# Editing a minibinder against a Streptomyces DUF397 domain-containing protein

Target, a DUF397 domain-containing protein from Streptomyces: MTDPSSSTPDRPLPTSAEDALEIARMTYSPVWPDGTPAPLKVLEFDIGYLVYPKLPPHPRTTSTGERRRPRNPGGTCVVVSKDTGEVSSVSLRPPSDAIALYRKFYRPDTL

Starting minibinder: SDEELAEDLLYFYQNEFEENAKSKEEGIKFLVKGLKEAAKFKGLSEEEAKKIMKDYIKDFLEFIEEYLQ

Structure prediction before any mutation:
């Protein structure tokens, strides 16, 4: 008999990157500046799936010949937990850094 | 794919470089961080990662030279 206070609703757990994408898309729909939906990418790690937007190609110069300074696309990425299926938001960072933030804030038990 | 991961890491670490680095030495530090990350996610040694990340290394070094002039 499962403990009803365990906070395990009837949400499916991800068993693959495709599952994680489906779960993440329920609450995570980033768009590029032109308004088109950003395609999502998934990186699996030991306790979850990191889901982040496909980054646009980075032009080296602007249309005026000025060197373009790359900027973070802004916003967040998310982690879908393998244990619960919960979607947790962290700032959009290089994947290893985003995973470290996820562990620090949401999963200190895994440190 | 390997090529897609390399493009993402190039984008992220070029941005980190522009935000933080004041020298070529610091820029190479960000380049190396991206290589280590690729090796981690692909399950490769750093030497194997360098082989699959040749374009990343080339593009990042060129970017550093252009940026610091």
């Amino acid at each position: 008999m499962t403990d009803p206070s365990s906070s395990t609703p009837d949400r499916p757990l991800p068993t693959s990157a495709e599952d994680a994408l489906e779960i993440a898309r329920m609450t995570y729909s980033p768009v590029w500046p032109d308004g088109t939906p950003a395609p999502l990418k998934v990186l699996e790690f030991d306790i979850g799936y990191l889901v982040y937007p496909k980054l646009p190609p980075h032009p080296r110069t602007t249309s005026t010949g000025e060197r373009r300074r790359p900027r973070n696309p802004g916003g967040t990425c998310v982690v879908v937990s393998k244990d619960t299926g919960e979607v947790s938001s962290v700032s959009l960072r290089p994947p290893s850094d985003a995973i470290a933030l996820y562990r620090k804030f949401y999963r200190p038990d895994t440190l | 794919s390997d090529e897609e991961l390399a493009e993402d890491l190039l984008y992220f670490y070029q941005n980190e470089f522009e935000e933080n680095a004041k020298s070529k030495e610091e820029g190479i530090k960000f380049l190396v961080k991206g290589l280590k990350e690729a090796a981690k996610f692909k399950g490769l040694s750093e030497e194997e990662a360098k082989k699959i990340m040749k374009d990343y290394i080339k593009d990042f070094l060129e970017f550093i030279e252009e940026y610091l002039q």

Every structure and binding outcome described here was predicted by computation, and none was measured.

## Step 1: D8I, Y13M, F41I and E66D

Together, these edits were expected to reduce affinity. In the parent sequence, Asp8 formed a salt bridge with target Lys41 and a hydrogen bond with target Tyr52, neither of which isoleucine can make. Binder Tyr13 lay against target Pro94, Phe41 against target Leu43, Pro95 and Ile99, and Glu66 paired with target Arg60. The variant could not be placed reliably, and no single edit could be blamed.

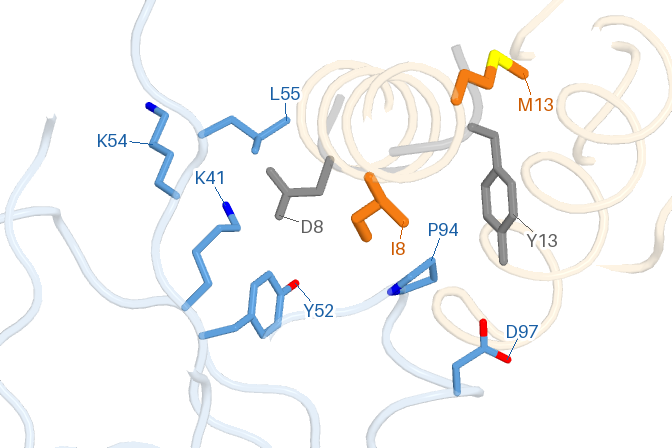
D8I and Y13M near target Lys41, Tyr52 and Pro94, with old side chains in gray, new ones in orange and target residues in blue. Here and below, any dashes link polar atoms that lie close in one sampled model; only those that persist from model to model count as bonds in the text.

## Step 2: Q14L

Predicted affinity fell with Q14L. Gln14, in the binder's first helix, had only grazed target Pro70. Leucine might seem a natural partner for a proline ring, but its binding geometry was uncertain, and the contacts offered no explanation.

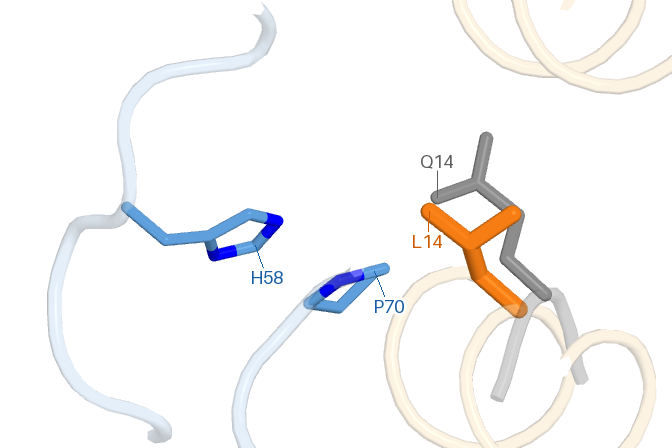
Q14L with target His58 and Pro70.

## Step 3: N15V

N15V was expected to enhance affinity and entered the parent sequence. Binder Asn15 had touched target Pro70 and hydrogen-bonded to the backbone of Arg71. Valine gave up that bond but rested along Pro70, Arg71 and Asn72, suggesting that a compact nonpolar group covered this target loop better than an amide.

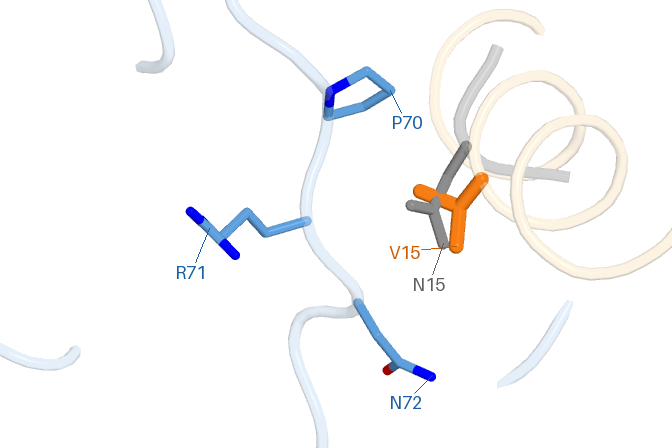
N15V with target Pro70, Arg71 and Asn72.

## Step 4: E37D

The edit E37D raised the expected affinity and was retained. Glu37, in the binder's second helix, had leaned on target Pro95 and Ser96 and hydrogen-bonded to the serine, including its backbone. Aspartate kept only a hydrogen bond to Ser96, while binder Tyr13 gained one to the same residue. The shorter acid may have left room for the tyrosine.

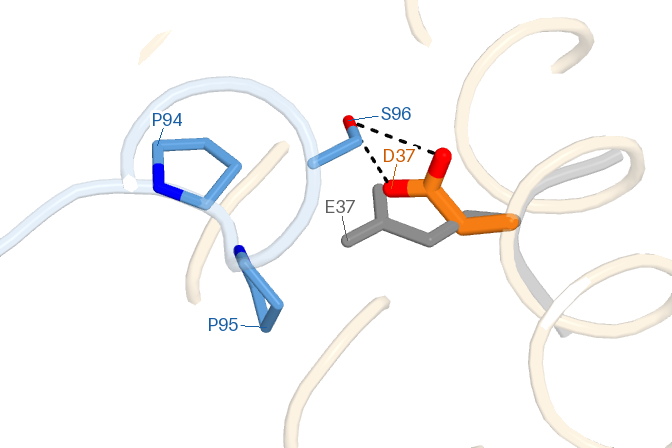
E37D with target Pro94, Pro95 and Ser96.

## Step 5: Y11I and Q14L

This pair was expected to enhance affinity greatly, and both edits were carried forward. Binder Ile11 preserved the tyrosine's contacts with target Leu55 and His58, but lost those with Pro73 and the Arg71 backbone. Leu14 met target Pro70, as the glutamine now did in the parent sequence. Binder Asp8 traded its salt bridge with target Lys41 for a hydrogen bond to the Leu55 backbone, and binder Glu19 released target Asn72.

The first helix may have settled differently, but neither edit could claim the gain alone. Q14L had been unfavorable in step 2, so its effect apparently depended on its neighbors.

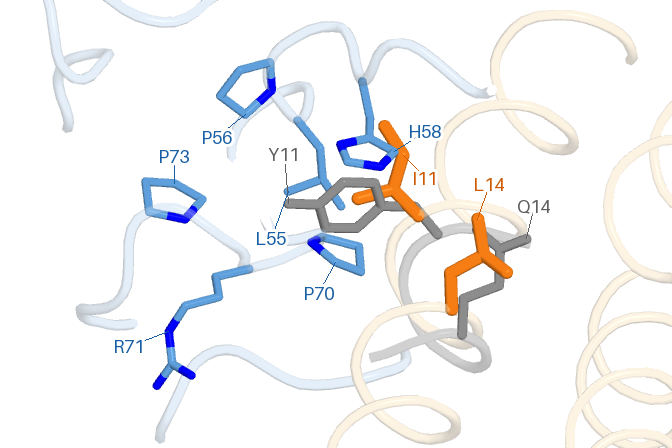
Y11I and Q14L with target Leu55, His58, Pro70, Arg71 and Pro73.

## Step 6: E4Q, E7L, D8N and Y67N

A large reduction in affinity was predicted for this combination, and no dependable complex emerged. Binder Glu4 had paired with target Lys41, and Glu7 and Asp8 with target Lys54, whereas binder Tyr67 only brushed target Arg67. Removing the acids that faced these lysines was a plausible cause, although Y67N could also have contributed.

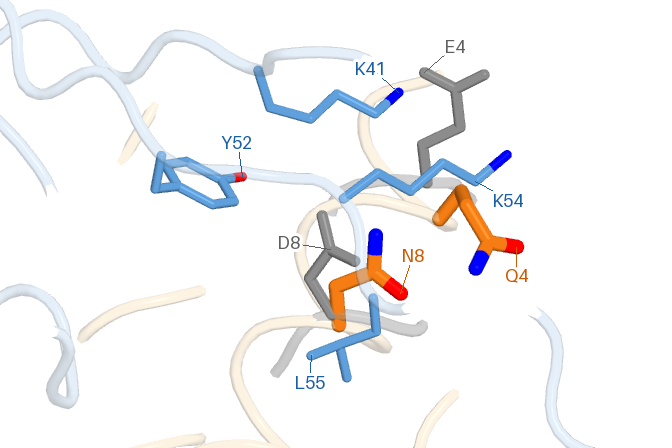
D8N and E4Q with target Lys41, Tyr52, Lys54 and Leu55.

## Step 7: E4Q, D8E, I11W and D59N

These edits were expected to reduce affinity sharply. Binder Gln4 and Asn59 lost the salt bridges to target Lys41 and Arg60, respectively. Glu8 kept its charge yet scarcely reached target Tyr52, Lys54 or Leu55, all close partners of the aspartate, and binder Glu7 also let go of Lys54. Trp11 added target Pro70 to its Leu55 and His58 contacts. That extra coverage apparently could not offset the weakened polar network.

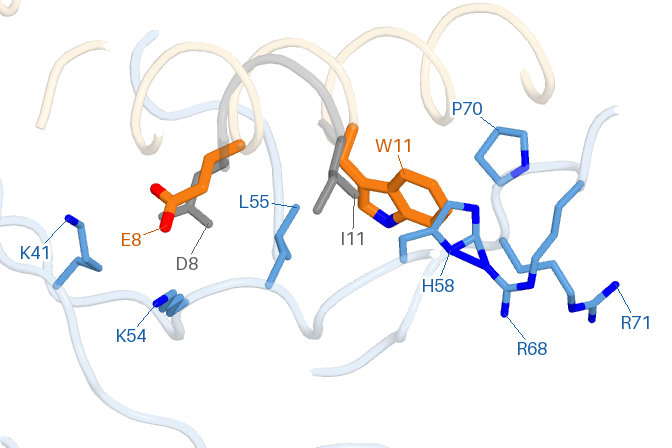
I11W and D8E with target Lys41, Lys54, Leu55, His58 and Pro70.

## Step 8: I11Y, G34A, K54E and Y67N

Expected affinity dropped steeply with this set. Binder Tyr11 spread beyond target Leu55 and His58 to Pro56, Pro57 and Pro70, and Asn67 hydrogen-bonded to target Arg67. Binder positions 34 and 54 had no lasting target contact before or after. The hydrogen bonds from binder Asp8 to the target Leu55 backbone and from binder Tyr13 to target Ser96 disappeared, perhaps outweighing the additions.

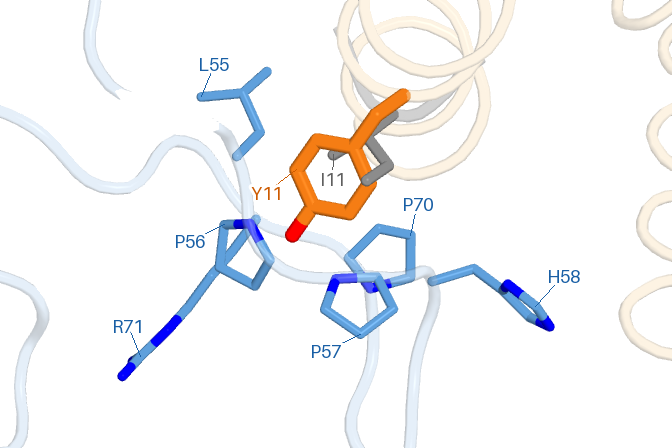
I11Y with target Leu55, Pro56, Pro57, His58 and Pro70.

## Step 9: D59E

D59E was expected to leave affinity essentially unchanged, and the parent sequence stood. Asp59, in the binder's third helix, had formed a salt bridge with target Arg60, while the longer glutamate found no stable partner. The bridge therefore seemed to contribute little, as is common for ion pairs exposed to water.

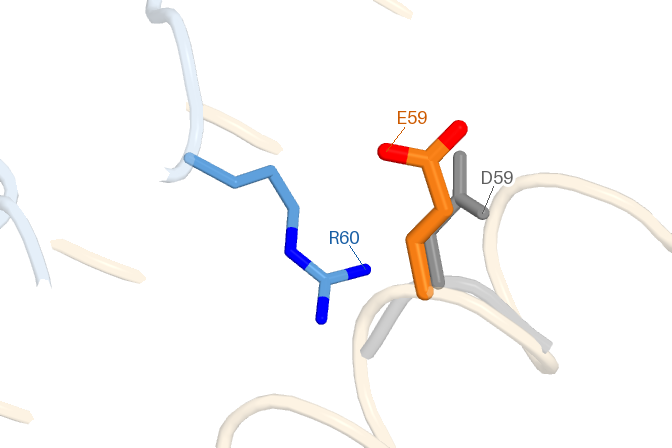
D59E with target Arg60.

## Step 10: I11Y and L35I

The two edits together were expected to reduce affinity. Binder Tyr11 kept target Leu55 and His58, reached Pro70 and hydrogen-bonded to the Arg71 backbone. Binder Asp8, however, lost its bond to the Leu55 backbone and paired with target Lys41 again. Binder position 35 stayed clear of the target, so any effect of L35I was presumably indirect and could not be separated from the tyrosine's.

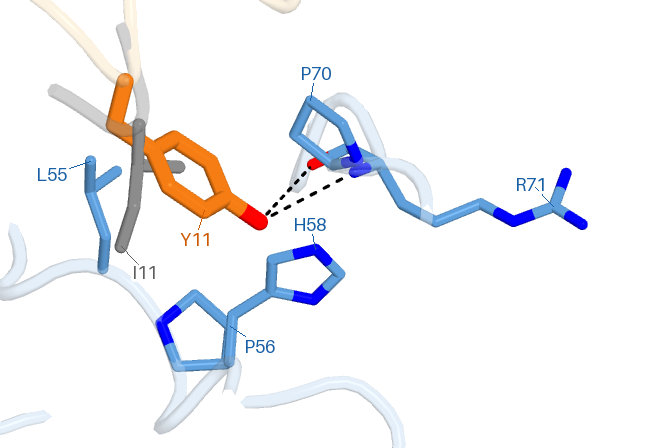
I11Y with target Leu55, His58, Pro70 and Arg71.

## Step 11: L14F

With L14F, the prediction was for lower affinity. Both binder side chains lay against target Pro70. Binder Phe63 gained contact with target Arg60, but Tyr13 lost its hydrogen bond to target Ser96. The larger ring may have nudged the first helix out of position.

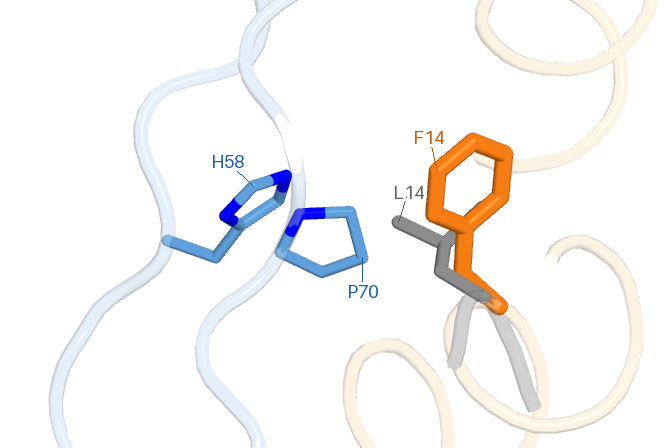
L14F with target His58 and Pro70.

## Step 12: F41M

F41M was expected to reduce affinity severely. Binder Phe41 had covered a hydrophobic patch formed by target Leu43, Pro95 and Ile99, and methionine missed Ile99. Binder Leu5 also left Leu43, and Asp8 left target Tyr52 while gaining a salt bridge to Lys41. A broad, rigid ring probably filled this site, and steadied the neighboring helix, better than a flexible chain.

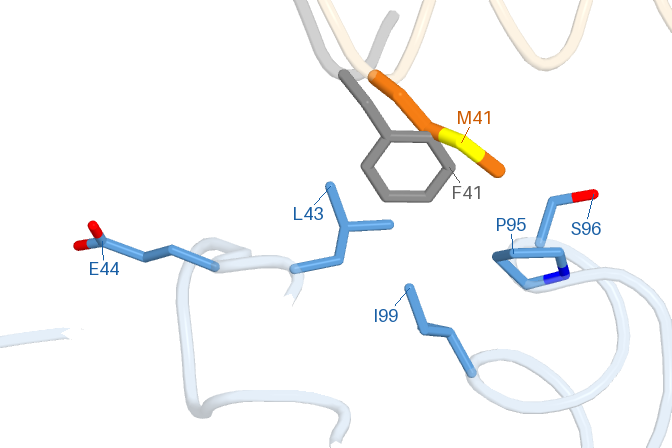
F41M with target Leu43, Pro95 and Ile99.

## Step 13: K33N

Affinity was predicted to decline with K33N. Binder Lys33 had formed a salt bridge with target Asp97, whereas the short, neutral asparagine made no persistent contact. The bond between binder Tyr13 and target Ser96 vanished too, suggesting that the ion pair helped secure this part of the interface.

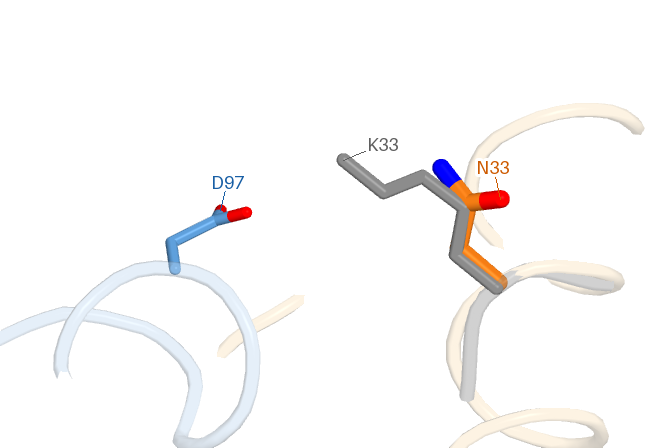
K33N with target Asp97.

## Step 14: L9Y, I11S, F12D and E66T

This variant was expected to have much lower affinity, and its position on the target was unresolved. Binder Phe12 had nestled among target Tyr52, Leu55, Leu92, Arg93, Pro94 and Pro95. Binder Leu9 had touched Pro95, Ile11 had met Leu55 and His58, and Glu66 had skimmed target Arg60. Placing aspartate in the largely nonpolar Phe12 site was probably costly, though that edit was never isolated.

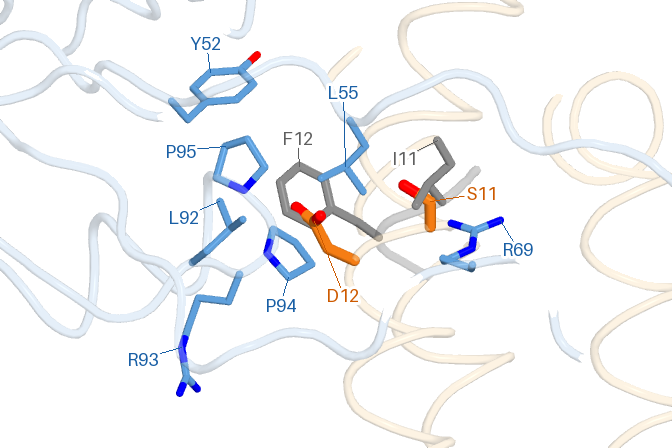
F12D and I11S with target Tyr52, Leu55, Leu92, Arg93, Pro94 and Pro95.

## Step 15: I11Y and Y67N

The pair was expected to reduce affinity substantially and yielded no trustworthy binding arrangement. Binder Ile11 had contacted target Leu55 and His58, while Tyr67 hardly met target Arg67, so the contacts explained little. Y67N had also accompanied large predicted losses in steps 6 and 8, which made it suspect without proving its role.

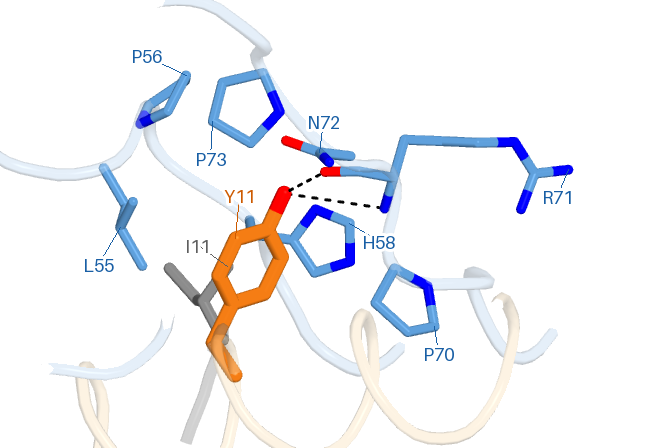
I11Y with target Leu55, His58, Pro70 and Arg71.

## Step 16: E16Y

A steep loss of predicted affinity followed E16Y. Binder Glu16 had rested on target Pro94, close to the like charge of Asp97. Removing that repulsion might have seemed helpful, but the variant could not be positioned with confidence. Tyrosine may have been too bulky there, although no contacts confirmed this.

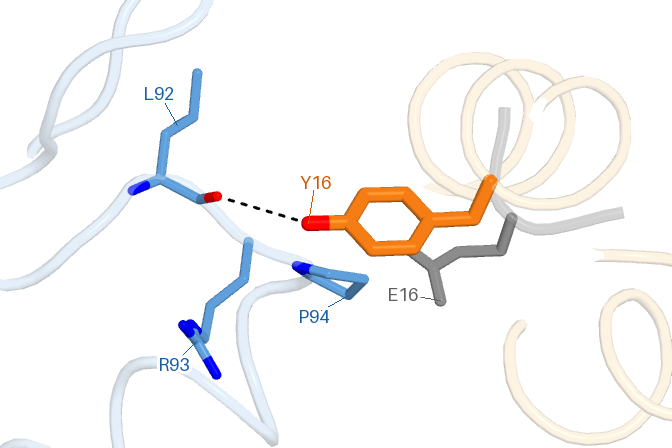
E16Y with target Leu92, Arg93 and Pro94.

## Step 17: F63H

F63H was expected to reduce affinity markedly. Binder Phe63 had only light contact with target Arg60, Arg67 and Pro70, and histidine settled against Arg67. Despite some gains elsewhere, binder Glu7 lost target Lys54, Asp8 lost its bond to the Leu55 backbone, and Phe12 lost Arg93. Such distant changes suggested that the phenylalanine helped position the binder's helices.

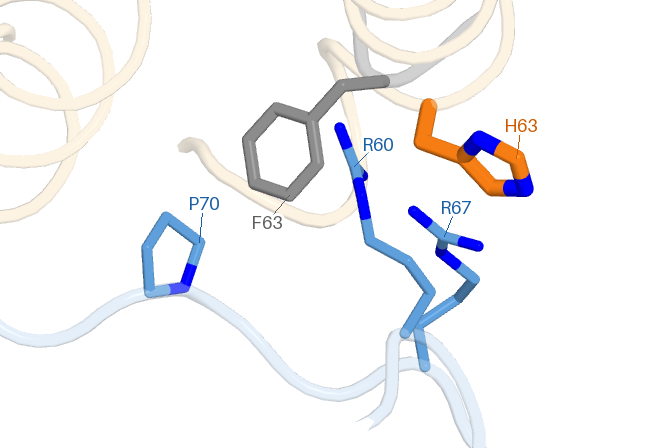
F63H with target Arg60, Arg67 and Pro70.

## Step 18: I11Y, E19K, F30Y and K40F

These edits were expected to enhance affinity, and all were adopted. Binder Phe40 reached target Phe45, an aromatic partner that the lysine had not engaged. Tyr11 held target Leu55 and His58 and hydrogen-bonded to the Arg71 backbone, this time with binder Asp8 still bonded to the Leu55 backbone. Binder Lys19 grazed target Asn72, position 30 remained out of contact, and Val15 lost target Arg71. The new aromatic pairing was a plausible source of the gain, but was not tested alone.

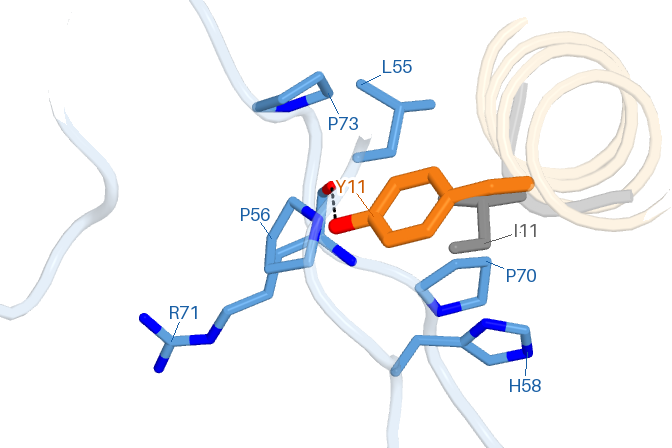
I11Y with target Leu55, His58 and Arg71.

## The final design

Step 18 gave the best design, with a confidently modelled interface and an expected affinity far above that of the starting minibinder. It carried Q14L, N15V, E19K, F30Y, E37D and K40F, with position 11 back at tyrosine.

Final sequence: SDEELAEDLLYFYLVEFEKNAKSKEEGIKYLVKGLKDAAFFKGLSEEEAKKIMKDYIKDFLEFIEEYLQ

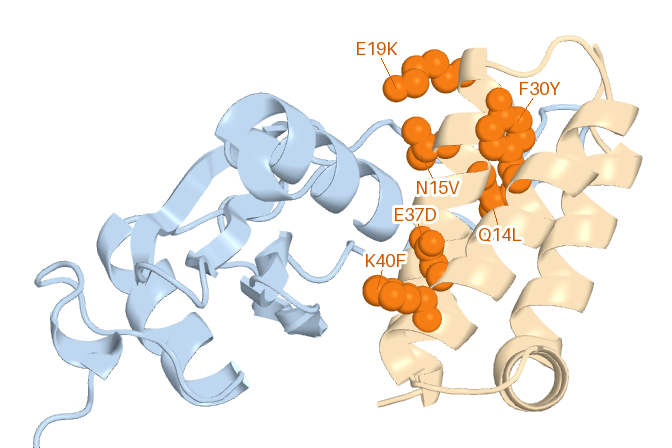
The final complex, with the target in pale blue, the binder in pale orange and side chains that differ from the start as orange spheres.

## What this target wants from a binder

The predictions favored a nonpolar center, with binder Phe12 among target Tyr52, Leu55 and residues 92 to 95, and binder Phe41 over target Leu43, Pro95 and Ile99. Beside target Pro70, they preferred valine at binder position 15 and leucine over phenylalanine at 14. Position 11 could hold isoleucine or tyrosine against target Leu55 and His58, depending on the other edits. Phe40 facing target Phe45 belonged to the best combination.

Around this center, the favored designs set binder Glu4, Glu7 and Asp8 against target Lys41 and Lys54, with Asp8 also bonded to Tyr52 and the Leu55 backbone. They placed binder Asp37 and Tyr13 at target Ser96, and binder Lys33 at target Asp97. The salt bridge from binder position 59 appeared dispensable.

The predictions argued against methionine at binder position 41, asparagine at 33, tyrosine at 16 and histidine at 63. On the weaker evidence of combined edits, they also disfavored neutralizing the first helix's lysine-facing acids, putting a charge at 12 or replacing Tyr67 with asparagine.